User: The target is acyl-coenzyme A thioesterase 13: MTSMTQSLREVIKAMTKARNFERVLGKITLVSAAPGKVICEMKVEEEHTNAIGTLHGGLTATLVDNISTMALLCTERGAPGVSVDMNITYMSPAKLGEDIVITAHVLKQGKTLAFTSVDLTNKATGKLIAQGRHTKHLGN

The starting binder is an antibody Fv: VH: EVTLKESGPALVKPTQTLTLTCTFSGFSYLEAYYALGWIRQPPGKALEWLANISYDDKKRYNPSLKNRLTISKDTSKNQVVLTMTNMDPVDTATYYCARFFFGASDVWGQGTMVTVSS VL: DIQMTQSPSSLSASVGDRVTITCLASEDIYYKLAWYQQKPGKAPKLLIYAADILSSGVPSRFSGSGSGTDYTLTISSLQPEDFATYYCQQTDSYPYTFGGGTKVEIK

The two are predicted to dock like this:
């Protein structure tokens, strides 16, 4: 286990105790972290679902936002930045009780912009649940 | 492998201004989750939080010190600087540089003893 | 400012004893509580943050618990290297205030 992976696990643990919106991410398990790449897992529980019992689309957007930002922060020039654009394509549901895998990549990082992707997949089947693209301005 | 090292004078006269420098290293990733700052401990007494500065330069100070404190960060030199004005013998303490993680101090320097006397 | 009242101020214990130290906040701090160990002449070392999360490399005989205003550090079986002074700190709001400390001495 790398020191980067361990440090990011400590961040995720601390989020479990947060009183703000990020505590909805407290059930995430970090699988691995490397420069520009983060893989997490989460079991879909009742608190994560919409009224019909599938993963809430708003939570999917929150995962795309946060996990892509974690991948960016794992780079040498990483800064949290501000969102410029986020696009999410929803392809299939994730149901209560299913495990999902969230895989984030920094696709390109320049001085001003970072381009990231996030895939949500069903852990058991590999089926694509949603795919996000997230462009961030790195600040000036 | 994050390290913090304090530097500054061991002896300061009353009314003088204290300047302490903390040099940090091994801190290359996930910086947005951390802050840097200062905690002091008078001999034989409890710890007292003084100030911290976040990755985006947001500064927080202990209000009990009557605006005597200024904290700054120079990322090009990997340094955090604390200035404390109008020193008094009651300010005699060990001054620690610390890294803050969700408010808790997860990395500490070894500390530098500052004695305030004539 | 949130005041932290730590008790006892000192205690004597033998190796193998279960030791309990309490920390009382003057208002609710919502689990935002850290515990530190300090040996003479050394910097403090973080043991626990967020009330009950064990810091990396800290032995499992240390544990934290509590909620609201009342928090507890427990050492389940005291070891020779655990004789030290222990501090709590609230991390909910500035200024981040410390308790007065608990000196754990050999009996």
């Amino acid at each position: 286990m790398t020191s980067m992976t361990q440090s990011l696990r400590e961040v995720i643990k601390a989020m479990t105790k947060a009183r703000n919106f990020e505590r909805v991410l407290g059930k995430i398990t970090l699988v691995s972290a490397a420069p520009g790449k983060v893989i997490c897992e989460m079991k879909v529980e009742e608190e994560h679902t919409n009224a019909i019992g599938t993963l809430h689309g708003g939570l999917t957007a929150t995962l795309v936002d946060n996990i892509s930002t974690m991948a960016l922060l794992c780079t040498e020039r990483g800064a949290p930045g501000v969102s410029v654009d986020m696009n999410i394509t929803y392809m299939s549901p994730a149901k209560l009780g299913e495990d999902i895998v969230i895989t984030a990549h920094v696709l390109k990082q320049g001085k001003t912009l970072a381009f990231t992707s996030v895939d949500l997949t069903n852990k058991a089947t590999g089926k694509l649940i949603a795919q996000g693209r997230h462009t961030k301005h790195l600040g000036n | 492998e994050v390290t913090l090292k304090e530097s500054g004078p061991a002896l300061v006269k009353p009314t003088q201004t204290l300047t302490l420098t903390c040099t940090f290293s091994g801190f290359s990733y996930l910086e947005a989750y951390y802050a840097l700052g200062w905690i002091r401990q008078p001999p034989g007494k409890a710890l007292e939080w003084l100030a911290n500065i976040s990755y985006d330069d947001k500064k927080r100070y202990n209000p009990s010190l009557k605006n005597r404190l200024t904290i700054s960060k120079d990322t090009s030199k990997n340094q955090v600087v604390l200035t404390m004005t109008n020193m008094d013998p009651v300010d005699t303490a060990t001054y620690y540089c610390a890294r803050f993680f969700f408010g808790a101090s997860d990395v500490w320097g070894q500390g530098t003893m500052v004695t305030v006397s004539s | 400012d949130i005041q932290m009242t730590q008790s006892p101020s000192s205690l004597s214990a033998s190796v193998g004893d279960r030791v309990t130290i309490t920390c009382l906040a003057s208002e609710d701090i919502y689990y935002k509580l850290a515990w530190y160990q300090q040996k003479p002449g050394k910097a403090p070392k973080l043991l626990i943050y967020a009330a009950d999360i064990l810091s990396s490399g800290v032995p499992s005989r240390f544990s934290g618990s509590g909620s609201g205003t009342d928090y507890t550090l427990t050492i389940s079986s005291l070891q020779p290297e655990d004789f030290a002074t222990y501090y709590c700190q609230q991390t909910d709001s500035y200024p981040y205030t410390f308790g007065g400390g608990t000196k754990v001495e050999i009996k």

Where does it sit?

Advisor: It lies across helical target residues, including Glu10, Val11, Ala14, Lys17 and Leu73, and reaches nearby loops. The heavy chain supplies mostly hydrophobic packing, while the light chain meets a charged patch. Numbering is sequential along each chain. The structures and effects on binding all come from computation rather than experiment.

User: Would heavy Tyr33→Met with heavy Phe101→Tyr be a step backward?

Advisor: Yes, predicted binding worsens sharply. In the starting design, our baseline, heavy Tyr33 in CDR-H1 rests against target Val11 and Leu73, and heavy Phe101 in CDR-H3 covers target Glu10, Val11 and Ala14. The mutant cannot be placed reliably. Losing one ring or adding a hydroxyl to the other could disturb this packing, but the effects cannot be separated.

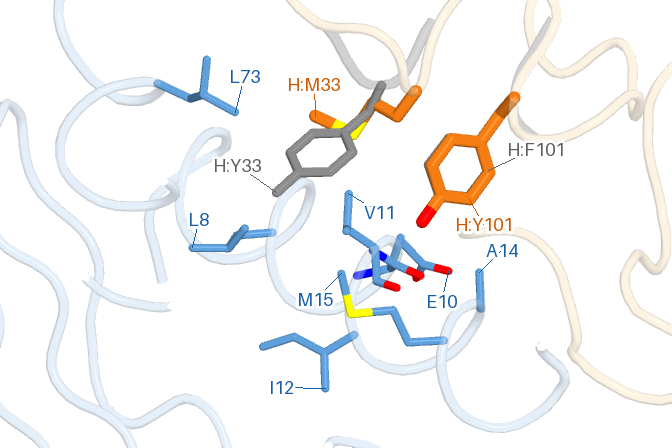
Heavy Tyr33→Met and Phe101→Tyr are overlaid on the baseline pose, with old side chains gray, new ones orange, and target residues, including Val11, Ala14 and Leu73, blue. The close-ups each come from a single predicted structure, whose polar contacts are dashed; only those that persist from model to model count as bonds in the text.

User: Explain what light Asp52→Glu does to binding.

Advisor: It severely impairs predicted binding. Light Asp52 in CDR-L2 forms a salt bridge with target Lys17, whereas the mutant has no dependable pose. The charge is preserved, so the extra length may be the difficulty.

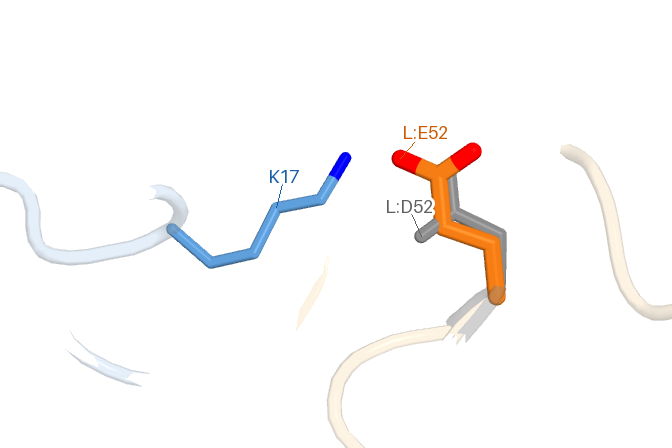
Light Asp52→Glu is overlaid on the baseline pose beside target Lys17.

User: Say we engineer in heavy Phe102→Ala. Gain, loss, or no real change?

Advisor: A large predicted loss. This CDR-H3 ring lies against target Ala14, and without it the binder's placement is uncertain. A methyl group probably cannot fill the space over such a small target residue.

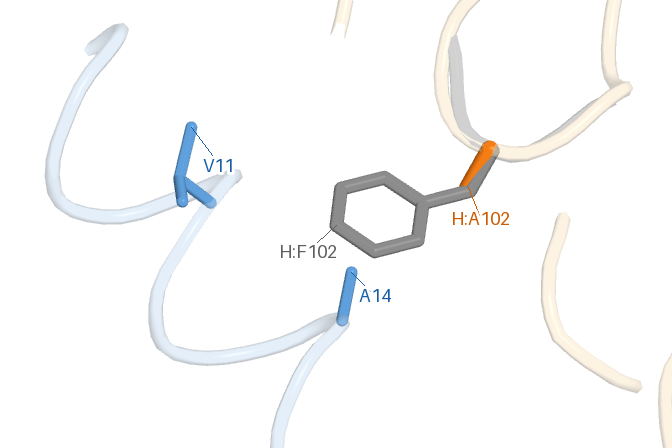
Heavy Phe102→Ala is overlaid on the baseline pose near target Val11 and Ala14.

User: How would heavy Phe102→Leu change engagement with the target?

Advisor: It greatly weakens modelled engagement, and no clear arrangement replaces the contact with target Ala14. Leucine is hydrophobic too, so both edits here suggest that the ring's size or flatness matters.

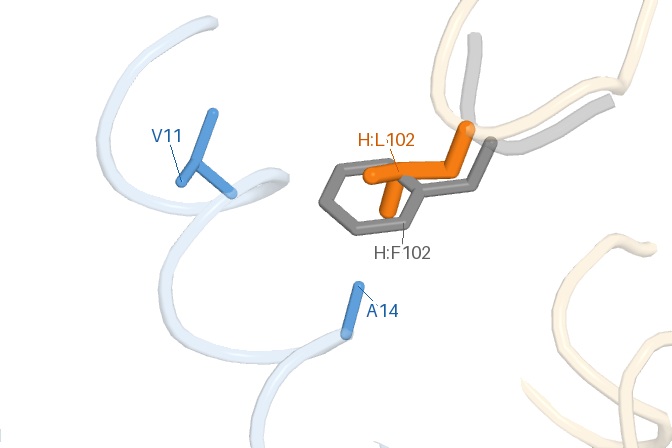
Heavy Phe102→Leu appears with target Val11 and Ala14.

User: Would heavy Leu30→Glu with light Asp52→Tyr set the binder back?

Advisor: Yes, computed binding is far worse. Heavy Leu30 in CDR-H1 nestles among target Ser7, Leu8, Leu73 and Cys74, and its backbone hydrogen-bonds to that of Leu73. The mutant lacks a trustworthy pose. Putting charge in that greasy spot could be costly, as could removing the light-chain partner of target Lys17.

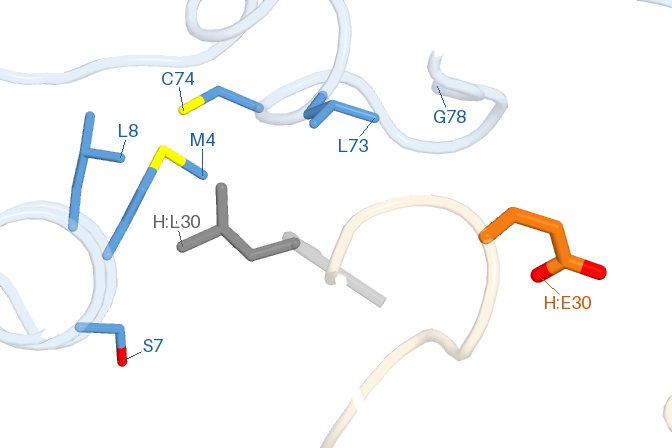
Heavy Leu30→Glu is overlaid on the baseline pose among target Ser7, Leu8, Leu73 and Cys74.

User: Explain the effect of heavy Tyr34→Thr.

Advisor: It badly impairs predicted binding. Heavy Tyr34 only grazes target Ser7, so its contacts do not explain why the mutant's placement becomes uncertain. The ring may help support CDR-H1.

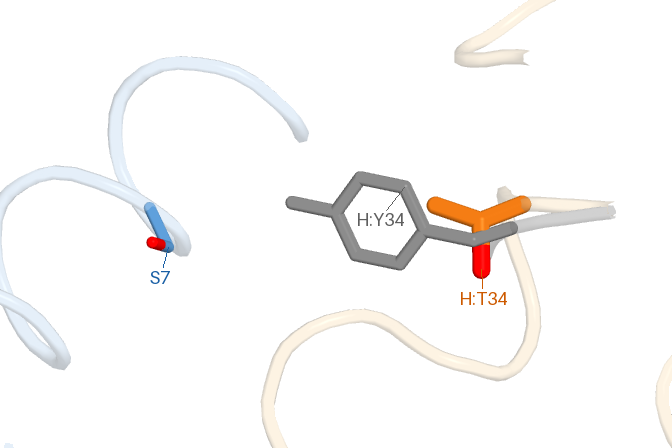
Heavy Tyr34→Thr is overlaid on the baseline pose near target Ser7.

User: Suppose we introduce heavy Ala32→Arg. Gain, loss, or neither?

Advisor: A steep loss is predicted. This small CDR-H1 residue fits against target Leu73 and Pro80. The mutant has no convincing pose, plausibly because a long, charged side chain suits neither the space nor those nonpolar neighbors.

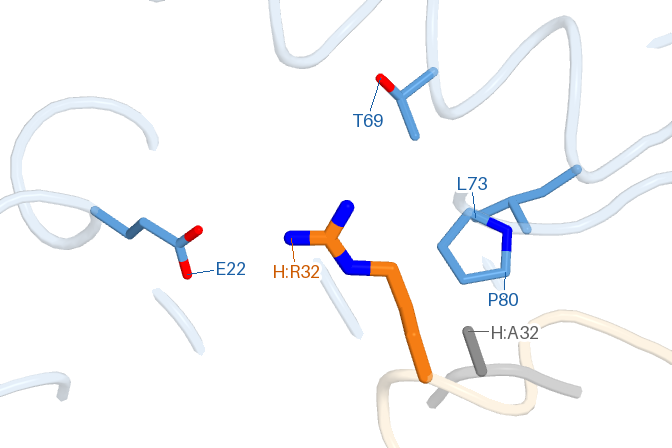
Heavy Ala32→Arg appears with target Glu22, Thr69, Leu73 and Pro80.

User: How would light Ser55→Phe change engagement?

Advisor: It greatly strengthens predicted engagement, and this mutant becomes the baseline. The CDR-L2 serine makes no lasting contact, whereas phenylalanine lies against target Glu10, perhaps covering the carbon portion of its side chain.

Light Tyr49 also gains packing against target Glu10 and Ala14, and light Tyr31 against target Arg19. The added packing appears to outweigh the loss of the salt bridge between light Asp52 and target Lys17.

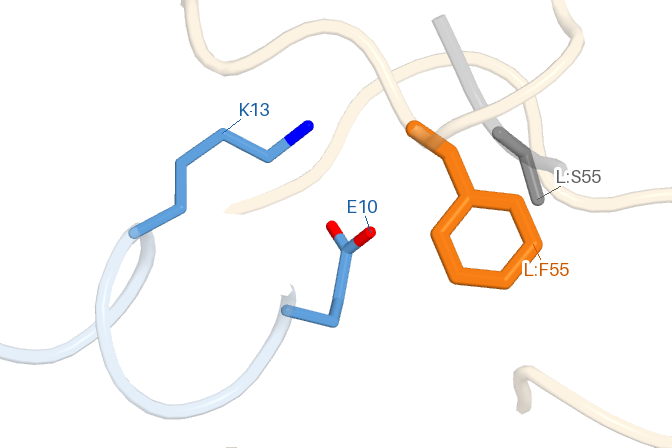
Light Ser55→Phe is shown beside target Glu10 and Lys13.

User: Would heavy Tyr29→Met be a step backward?

Advisor: Yes, expected binding falls far below the baseline. This CDR-H1 tyrosine spans target Met4, Pro35, Cys74, Thr75 and Glu76. With methionine, no reliable pose emerges, suggesting that a flexible chain substitutes poorly for the broad ring.

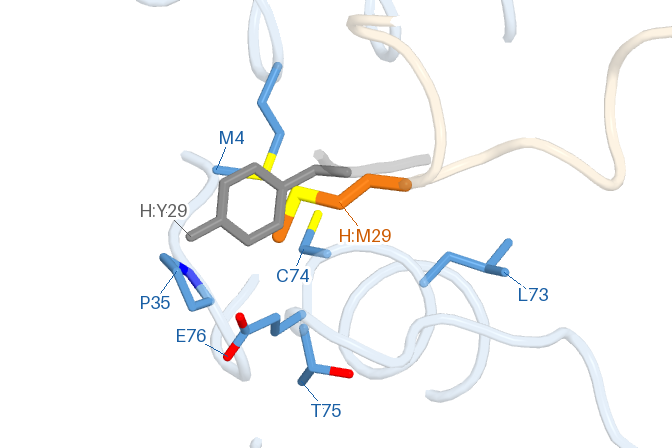
Heavy Tyr29→Met appears among target Met4, Pro35, Cys74, Thr75 and Glu76.

User: Explain what light Ile53→Trp does.

Advisor: It strongly impairs computed binding. Light Ile53 in CDR-L2 leans on target Lys13 and Lys17, while the mutant's position is unresolved. Lysines offer nonpolar stems for packing, but an indole may be too bulky here.

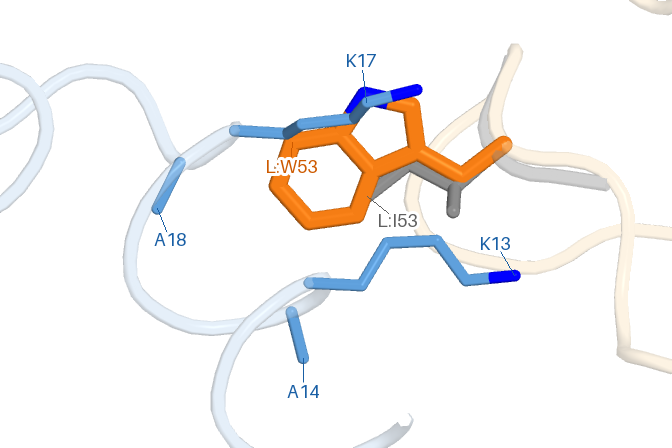
Light Ile53→Trp is overlaid on the baseline pose near target Lys13, Ala14 and Lys17.

User: Say we make heavy Ser105→Val. Gain, loss, or no real change?

Advisor: No real change is predicted, so the baseline keeps serine. Neither residue at this CDR-H3 position consistently touches the target, which probably explains the tolerance.

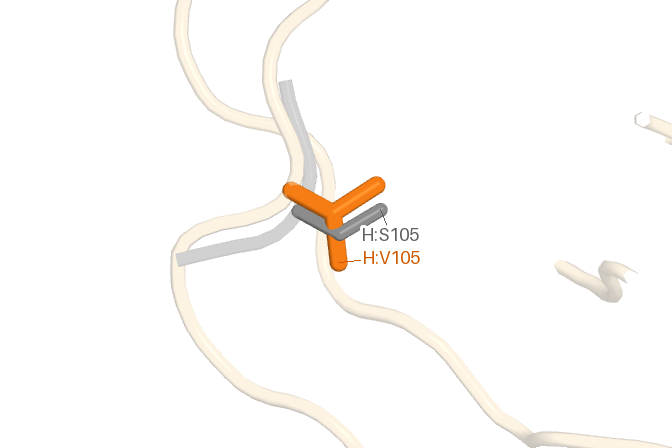
Heavy Ser105→Val is shown with no target residue close enough to draw.

User: How would heavy Tyr33→Phe with heavy Phe101→Trp alter engagement?

Advisor: Modelled engagement is much weaker. Both original rings meet target Val11, and the mutant cannot be positioned with confidence. Tryptophan might crowd the helix, or the missing hydroxyl might matter. Keeping both positions aromatic is evidently insufficient.

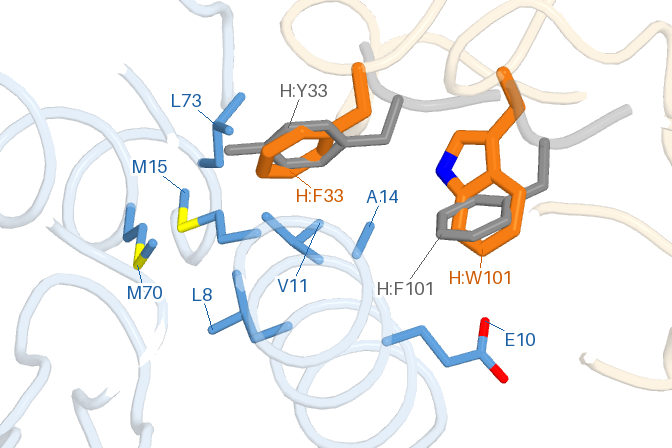
Heavy Tyr33→Phe and Phe101→Trp appear with target Glu10, Val11, Ala14 and Leu73.

User: Would light Phe55→Arg be a step backward?

Advisor: Yes, predicted binding worsens, so phenylalanine stays. Arginine still lies against target Glu10 and adds a salt bridge to it. However, light Tyr49 loses its packing there, and target Arg19 loses both its contact with light Tyr31 and a baseline salt bridge with light Asp52.

Light Lys32 also comes near the like-charged target Arg19. These costs seem to exceed the gains, even with light Tyr30 now touching target Arg19 and light Ala50 touching target Lys17.

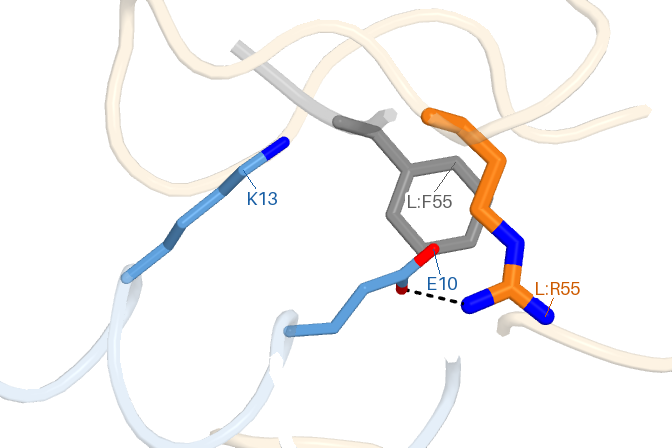
Light Phe55→Arg is shown beside target Glu10 and Lys13.

User: Explain what heavy Leu30→Val with light Tyr31→Thr does to binding.

Advisor: The pair severely impairs predicted binding. Valine keeps the contact with target Leu8 but gives up Ser7, Leu73 and Cys74, along with the backbone hydrogen bond. In CDR-L1, threonine merely brushes target Lys17, where tyrosine rests on target Arg19.

The bridge from light Asp52 to target Arg19 also goes, although light Tyr30 picks up that arginine and heavy Tyr34 gains packing and a hydrogen bond with target Ser7. Valine's shorter reach is a plausible cause, but it is not isolated.

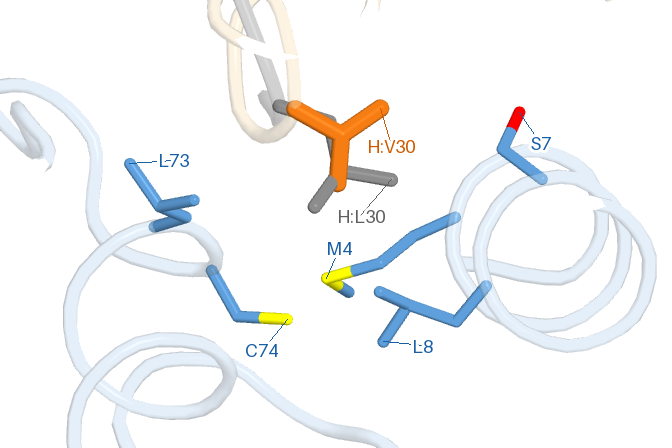
Heavy Leu30→Val appears among target Ser7, Leu8, Leu73 and Cys74.

User: Say we combine heavy Tyr29→His and heavy Tyr33→Phe. Gain, loss, or neither?

Advisor: A predicted loss. Histidine retains the tyrosine's contacts except target Pro35. Phenylalanine keeps target Val11 and Leu73 and adds Met15, while heavy Ala32 slips off target Leu73. The smaller, more polar histidine may pack less well, though either edit could be responsible.

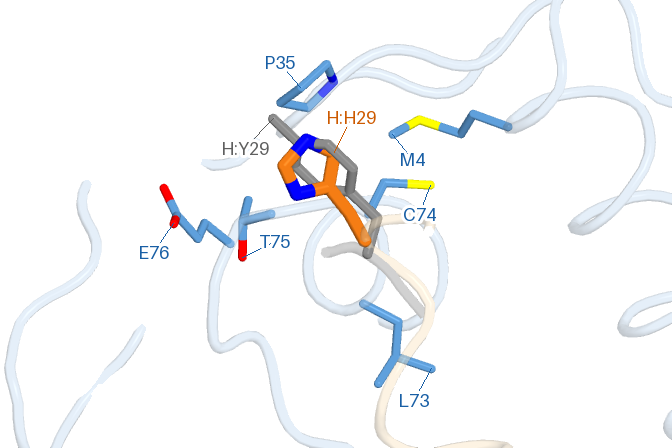
Heavy Tyr29→His appears with target Met4, Pro35, Cys74, Thr75 and Glu76.

User: How would heavy Ser54→Glu with light Tyr31→Asp change engagement?

Advisor: It strengthens predicted engagement, and both edits join the baseline. Heavy position 54 in CDR-H2 has no persistent contact before or after. Light position 31 trades packing on target Arg19 for a salt bridge with target Lys17.

Light Tyr30 now meets target Arg19, light Ala50 meets target Lys17, and light Tyr49 hydrogen-bonds to the backbone of target Glu10. Heavy Tyr29 loses target Pro35, and light Asp52 loses its bridge to target Arg19. An acid plausibly suits this basic patch, but neither edit can take sole credit.

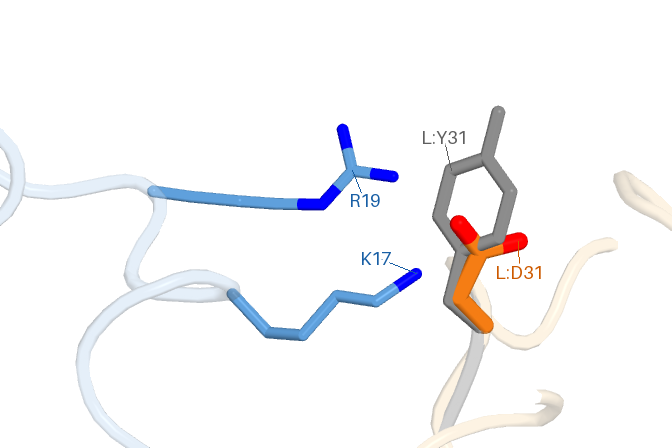
Light Tyr31→Asp is shown near target Lys17 and Arg19, with the previous binder overlaid on the new pose.

User: Which design ranks best overall?

Advisor: The one carrying light Ser55→Phe, light Tyr31→Asp and heavy Ser54→Glu. Its modelled interface is confident, and its predicted binding is far better than that of the start.

Its sequence is: VH: EVTLKESGPALVKPTQTLTLTCTFSGFSYLEAYYALGWIRQPPGKALEWLANIEYDDKKRYNPSLKNRLTISKDTSKNQVVLTMTNMDPVDTATYYCARFFFGASDVWGQGTMVTVSS VL: DIQMTQSPSSLSASVGDRVTITCLASEDIYDKLAWYQQKPGKAPKLLIYAADILFSGVPSRFSGSGSGTDYTLTISSLQPEDFATYYCQQTDSYPYTFGGGTKVEIK

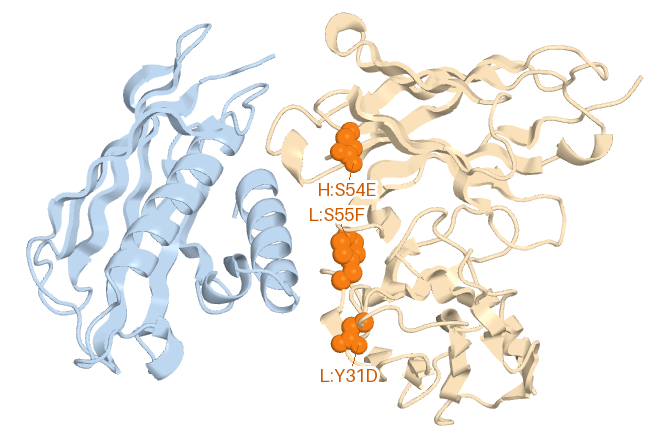
The whole final complex shows the target in pale blue and the binder in pale orange, with side chains that differ from the start as orange spheres.

User: What does this target want from a binder?

Advisor: On the heavy chain, the predictions favor closely fitted packing: Tyr29 against target Met4 and Cys74 through Glu76, Leu30 between target Leu8 and Leu73, and a small Ala32 beside target Pro80. They favor the rings of heavy Tyr33, Phe101 and Phe102 over the patch around target Val11 and Ala14, with heavy Tyr34 retained nearby. In the final model, heavy Glu31 also pairs with target Arg77.

On the light chain, they favor Phe55 and Tyr49 against target Glu10, a compact Ile53 against target Lys13 and Lys17, and the short acids Asp31 and Asp52 paired with target Lys17.

They argue against removing the heavy-chain rings, putting charge into the nonpolar patch, or lengthening light Asp52 and enlarging light Ile53. Even a new salt bridge can be a poor trade when neighboring contacts suffer.